Shaping a minibinder for a Kribbella GyrI-like protein

An arginine sits on a helix beside a patch of prolines and aromatic rings in our target, a GyrI-like small molecule binding protein from Kribbella.

Target sequence: MHTALIDNRTLAAQPTAVRRTVLRPGEAAVWISMTLREIAEALRCRRIVPSGFPFSRRHPAPDGMVVVEAGFPLALPVVTDGATQACELPAGPVAVTTHHGPYDKIDATHDLIADWLREHGARPAGDPWEIYHSPPIGSPDDWHTEIVQPFQPIG

Starting binder, 63 residues: GAKELLEKLKSITSPAEYYFVFAEIHAKFTIKIGDDDFFESEEDKEEIIKEMTEEFKRRRKER

Folding the sequences together gives this model.
Amino acid sequence: MHTALIDNRTLAAQPTAVRRTVLRPGEAAVWISMTLREIAEALRCRRIVPSGFPFSRRHPAPDGMVVVEAGFPLALPVVTDGATQACELPAGPVAVTTHHGPYDKIDATHDLIADWLREHGARPAGDPWEIYHSPPIGSPDDWHTEIVQPFQPIG
Amino acid sequence: GAKELLEKLKSITSPAEYYFVFAEIHAKFTIKIGDDDFFESEEDKEEIIKEMTEEFKRRRKER
């Protein structure tokens, strides 16, 4: 067991290339992985270089569904191209930590961020995103998923 | 197969190649594509996974 270290950063707006869909929660992992490969191939064909690791972002939807966004950060905005949309992750203050371990335990790490926000007089300012620093190979102890939670001061 | 993907990972010299190979490995290990020939044997599987894991750790340290 290790203690999450929560970092307070301020980010510039981050251009992205994404795809988005509505899924049952259990379908998200397969869709994200397939979609990231498809986006990577599309970017390669256009000779567009990702500026960092792939990410996903989830938004609640009615009836227990989830809107899932998956993609890559880019150094510069691109034109939307077929199934790949130009998008942007928000600028502003964020709480950042790394989740170590299996993905099905990630909610506990999100809870640590929520606790940190309360302790610092802050509340969420939009949905968090998860950045995949490692593929799901080998021991889950070696997996790293970065969580980024935008926030704002209370009142 | 898996050996070819491992060698591709080891030979990467640019950030673009790294993120593209990353996505391919991520998909292969998340989506159980019914490709019994991806690994030649269970013994090869364990060694290849070990080498891939070590290579990703090495590249994270270099960043």

That arginine is target R37. The binder meets the site mainly through its second helix, which includes positions 16 to 31, with support from its third. All structures and binding outcomes here come from computation, not measurement. Each trial mutates the current lead, initially the starting binder.

Trial 1. Binder H26 hydrogen-bonds to target S33 and touches P135 and P136. Binder A27 meets target R37, and third-helix T53 grazes the target's I137 loop. Do H26F, A27E and T53L raise predicted binding?

Result: They do, and this becomes the current lead. F26 adds target Y132, E27 spans target S33, M34 and R37, and L53 rests on target I137. Better nonpolar packing and an acid near the arginine plausibly outweigh the lost hydrogen bonds to S33 and binder K57's lost salt bridge to target D142.

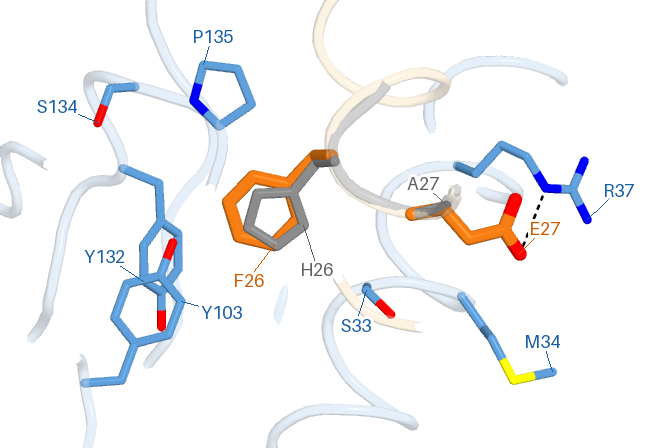
H26F and A27E, with old side chains gray, new ones orange, and target residues including S33, R37 and Y132 blue. The close-ups each come from a single predicted structure, whose polar contacts are dashed; the text counts only contacts that most of the models share.

Trial 2. Binder F20 lies against target A40, L43, R44 and P50, and binder T30 against target S33. With F20I and T30L, does predicted binding go down?

Result: Yes, it drops. I20 keeps only target R44, while L30 adds target A29, Y103 and P136. Lost ring packing or extra bulk at 30 could be responsible.

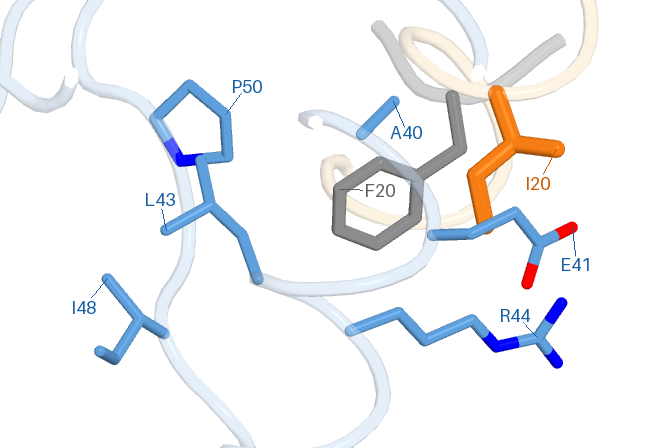
F20I beside target A40, L43, R44 and P50.

Trial 3. Binder Y19 covers target P50, G52 and F53, binder F20 the target's A40 patch, and binder F29 target P136 and I137. Do Y19F, F20Y and F29Y hurt predicted binding?

Result: No, they are essentially neutral, and the lead stays. Each ring keeps its partners, and Y20 adds a hydrogen bond to the target's I48 backbone, with no evident net benefit.

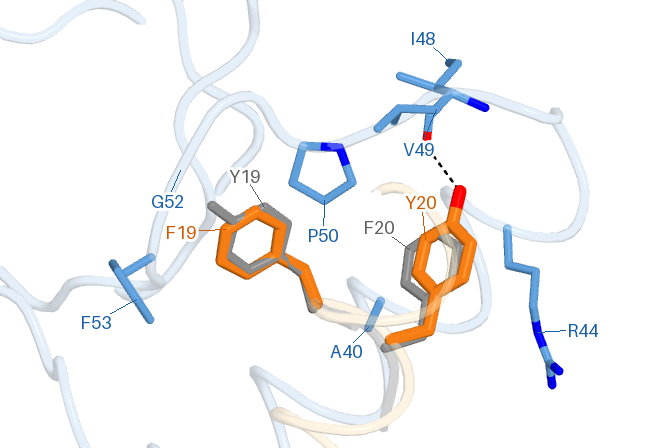
F20Y and Y19F near target I48, P50 and F53.

Trial 4. Consider A23Y, E27D and F29V. Binder A23 skims target L36, R37, A40 and F72, while E27 lies along the target helix and F29 on the target's I137 loop. Is modelled binding raised, lowered or preserved?

Result: Lowered sharply, with no reliable bound arrangement. Tyrosine may not fit the space around 23, though the two shortened side chains could also contribute.

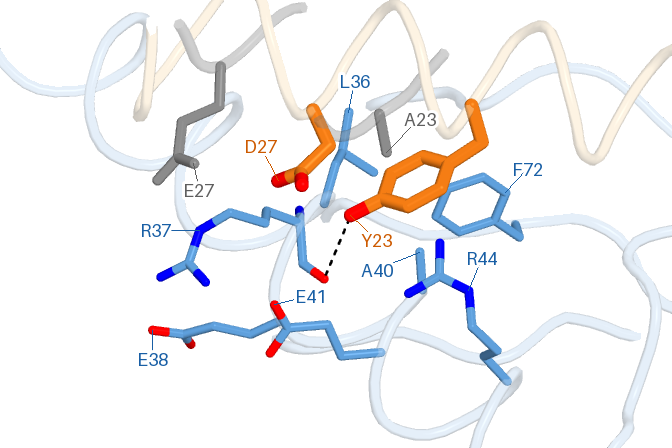
A23Y and E27D with target L36, R37, A40 and F72.

Trial 5. Binder F22 nestles among target F53, P54 and Y132 through P135, while binder F20 and A23 face target A40. Does the F20W, F22I, A23T variant lose predicted affinity?

Result: Yes, a great deal, and its placement becomes uncertain. Removing a widely engaged ring or crowding the target helix might explain this.

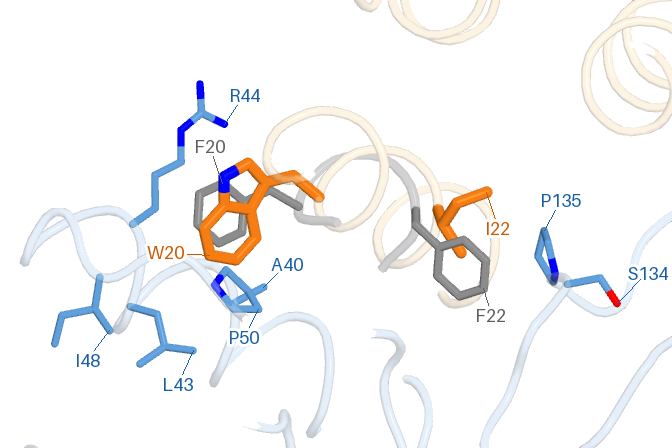
F20W and F22I near target R44, P50 and P135.

Trial 6. Binder F20 covers the target's A40 patch, and binder E24 just reaches target R37. With F20S and E24R, would the modelled complex be more or less stable?

Result: About equally stable, so the lead stands. S20 keeps only target R44, while R24 and binder A23 settle against target R37, and binder Y19 reaches target F72. The ring at 20 seems dispensable when other contacts compensate.

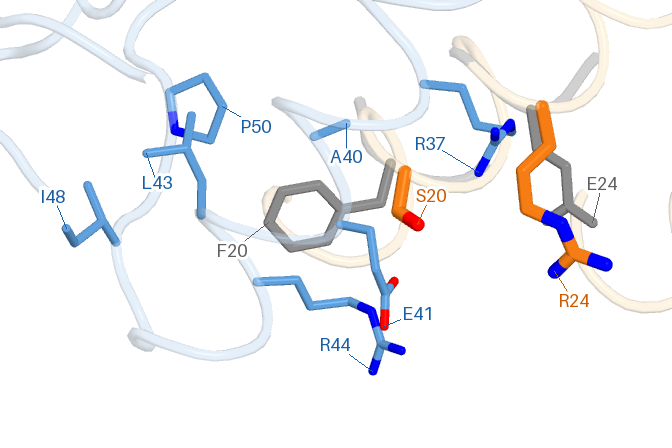
F20S and E24R beside target R37, A40 and R44.

Trial 7. Binder Y19 rests on target P50, G52 and F53, binder E24 brushes target R37, and binder L53 meets target I137. Do Y19H, E24I and L53F raise predicted binding?

Result: They don't; they lower it greatly, leaving no dependable complex. Polar histidine may suit the nonpolar patch poorly, but its effect is not isolated.

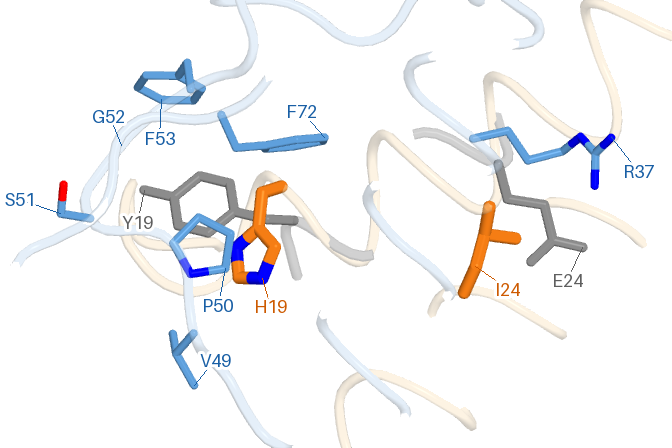
Y19H and E24I with target R37, P50 and F53.

Trial 8. Binder A23 lightly contacts the target helix, and binder F26 touches target S33, Y132, P135 and P136. If A23S and F26Q go in, does predicted binding fall?

Result: Yes, it falls. S23 meets target R37, but Q26 retains only target P136. A flexible amide probably cannot replace a flat ring against tyrosine and proline.

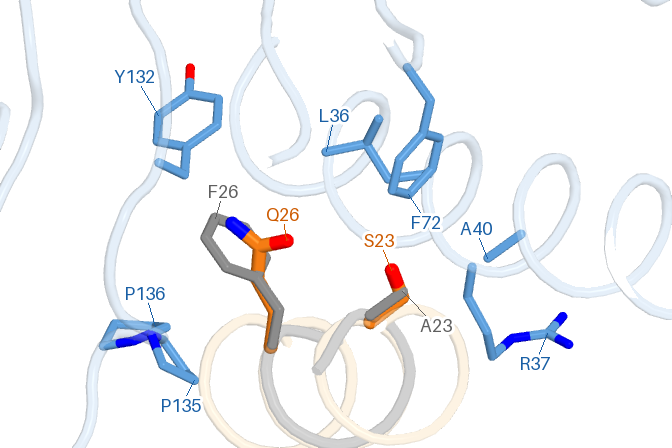
F26Q and A23S near target R37, Y132 and P136.

Trial 9. Binder A23 sits near target L36 and A40, and binder E27 against target S33, M34 and R37. Are A23K and E27M expected to hurt binding?

Result: Yes, severely, and the binder cannot be placed with confidence. Adding a long, positive side chain while removing an acid plausibly disfavors the approach to target R37.

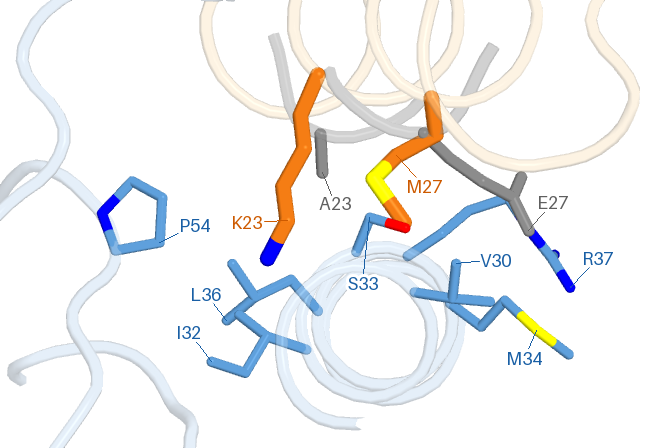
E27M and A23K overlaid on the lead's pose, with target M34, L36 and R37.

Trial 10. Consider F26N and F56M. Binder F26 and third-helix F56 both touch target P135, and F56 also meets target I137. Does predicted binding rise, fall or hold?

Result: It falls steeply, with no trustworthy docking. The target's proline-rich loop probably needs broad nonpolar cover from one or both rings.

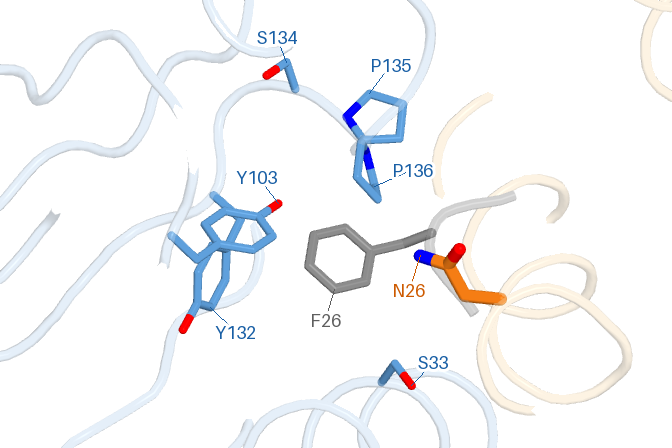
F26N overlaid on the lead's pose, with target Y132, P135 and P136.

Trial 11. Binder Y19 and F20 share target P50, binder F22 lies along target Y132 through P135, and binder R60 grazes target H133 and H144. Does the Y19F, F20Y, F22Y, R60A variant lose predicted affinity?

Result: No, it gains, and becomes the current lead. Y22 hydrogen-bonds to the target backbone at Y132 and S134, as Y20 does at I48. F19 keeps its partners, and A60 makes no lasting contact. The first two mutations appeared in neutral trial 3, so the hydroxyl at 22 is the likeliest cause, although R60A may contribute.

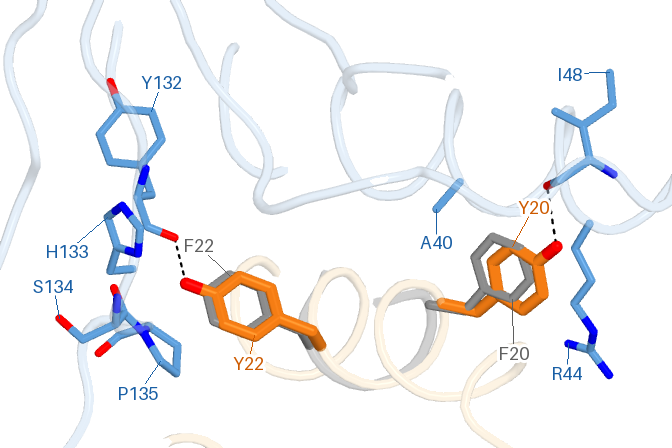
F22Y and F20Y beside target I48, Y132 and S134.

Trial 12. Binder E27 lies along the target helix, while binder M52, L53 and F56 surround target I137. Would E27L, M52E, L53R and F56M make the modelled complex more or less stable?

Result: Far less stable, with no settled orientation. Charges around an isoleucine are probably unfavorable, and the acid near target R37 is also gone.

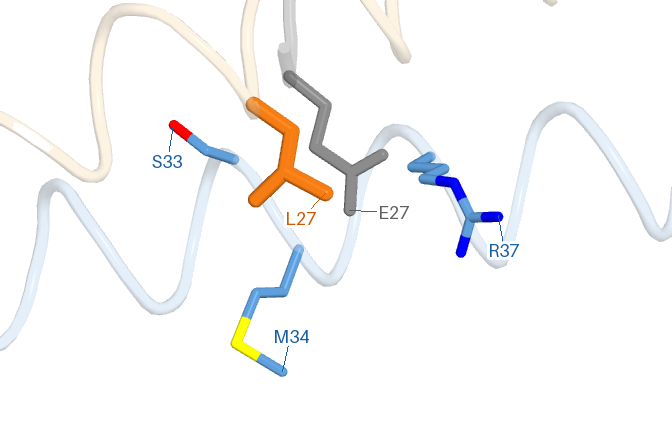
E27L with target S33, M34 and R37.

Trial 13. Binder E24 skims target R37, and binder E27 contacts it along with target S33 and M34. Do E24F and E27D raise predicted binding?

Result: They don't; it drops heavily, and the geometry is unreliable. D27 keeps its charge, so shorter reach there, or a bulky ring replacing the acid at 24, may be the problem.

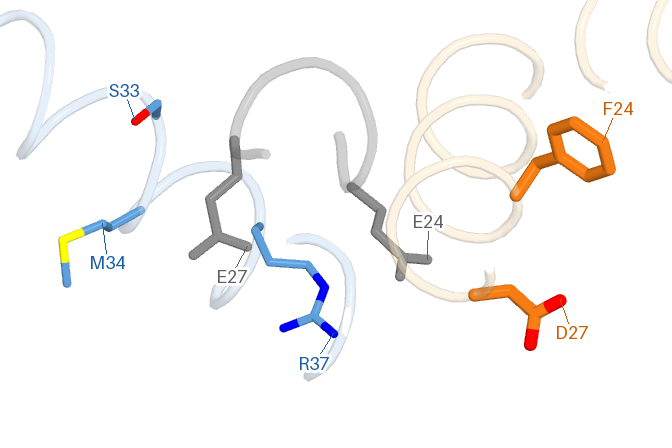
E27D and E24F overlaid on the lead's pose, with target S33, M34 and R37.

Trial 14. Binder Y22 and F26 both engage target Y132 and P135, binder E24 grazes target R37, and binder L53 touches target I137. With Y22L, E24R, F26Y and L53Q, does predicted binding go down?

Result: Yes, a long way, and no convincing complex emerges. E24R was tolerated in trial 6, so suspicion falls on the others, including a leucine that cannot make Y22's hydrogen bonds.

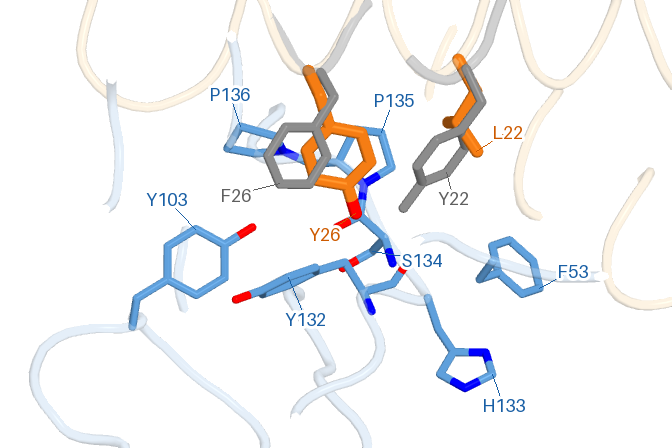
F26Y and Y22L overlaid on the lead's pose, with target F53, Y132 and P135.

Trial 15. Binder Y22 bonds to the target backbone, and binder M52 leans on target I137. Do Y22M and M52Y hurt predicted binding?

Result: Yes, it suffers badly, leaving the binder's position in doubt. Methionine lacks both ring and hydroxyl, a plausible cause, though bulk at 52 could also matter.

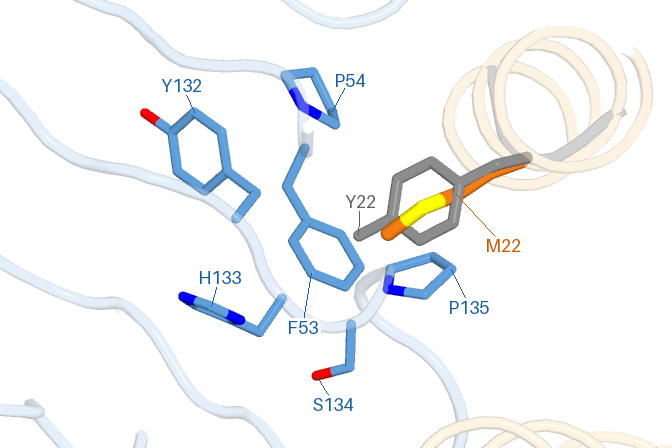
Y22M among target F53, P54, Y132 and S134.

Trial 16. Consider Y18F, Y22M and F26Y. Binder Y18 and Y22 touch target F53, and binder F26 covers target P135 and P136. Is computed binding raised, lowered or preserved?

Result: Greatly lowered, without a credible bound structure. Losing Y22 is again a likely cause, but the hydroxyl changes at 18 and 26 cannot be excluded.

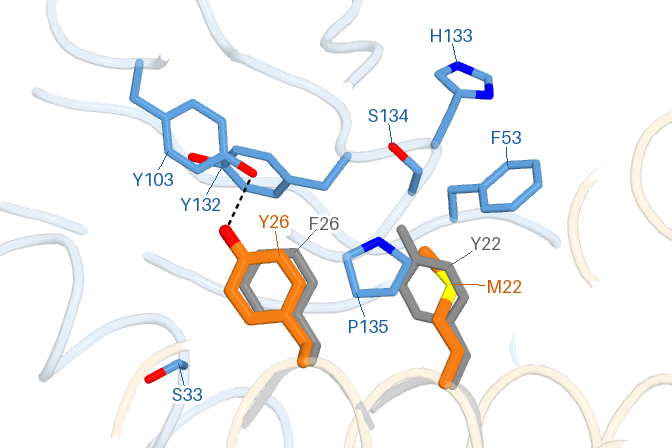
F26Y and Y22M near target F53, Y103 and Y132.

Trial 17. Binder E24 only brushes target R37, and the binder's terminal R63 has no consistent partner. Does the E24D, R63L variant lose predicted affinity?

Result: No, it gains, and becomes the current lead. D24 rests against target R37 and L63 against target F53, while binder I31 leaves target M34. A better-seated acid, added nonpolar cover or both may account for the gain.

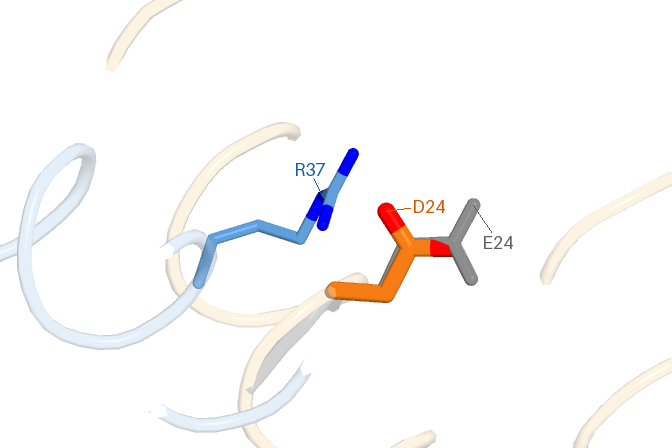
E24D beside target R37.

Trial 18. Binder Y20 covers the target's A40 patch and bonds to its I48 backbone. Binder D24 and E27 touch target R37, E27 now through a salt bridge. Would Y20Q, D24W and E27A make the modelled complex more or less stable?

Result: Much less stable. Q20 hydrogen-bonds to target R44 but gives up the rest of the patch. W24 and A27 still touch target R37, without the salt bridge. Losing charge pairing and ring packing together is the likely cost.

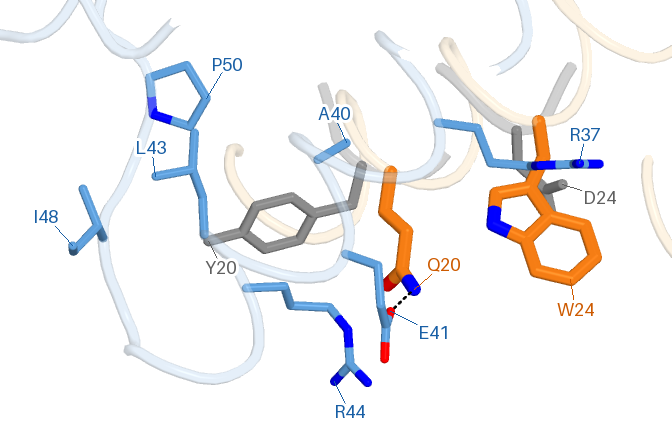
Y20Q and D24W with target R37, R44 and I48.

The best design comes from trial 17 and is predicted to bind far better than the start, with a confidently modelled interface. It carries Y19F, F20Y, F22Y, E24D, H26F, A27E, T53L, R60A and R63L.

Final sequence: GAKELLEKLKSITSPAEYFYVYADIFEKFTIKIGDDDFFESEEDKEEIIKEMLEEFKRRAKEL

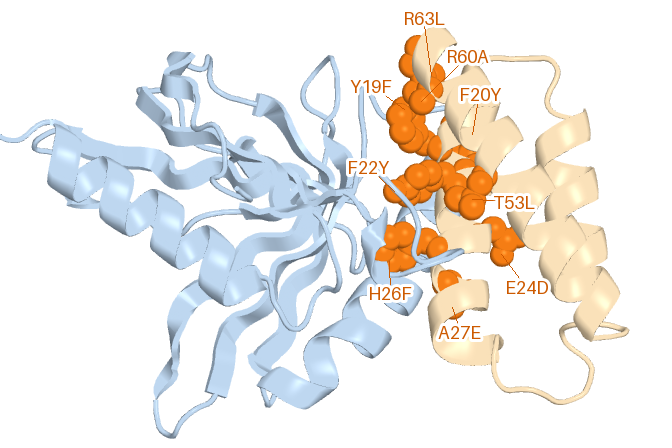
The whole final complex, with the target pale blue, the binder pale orange and side chains that differ from the start as orange spheres.

What does this target want? Mutations always came in groups, so each preference is an inference. The predictions favor an aromatic face on the binder's second helix: tyrosine at 22 to reach the target backbone at Y132 and S134, phenylalanine at 26 against target P135 and P136, and either ring at 19 over target P50 and F53. Tyrosine suits 20, though that position appears more forgiving. They also favor aspartate at 24 and glutamate at 27 beside target R37, a small alanine at 23, nonpolar side chains at 29, 52, 53 and 56 around target I137, and leucine at 63 against target F53. They argue against removing the rings at 22 or 26, enlarging 23, replacing the glutamate at 27, or putting charges around target I137.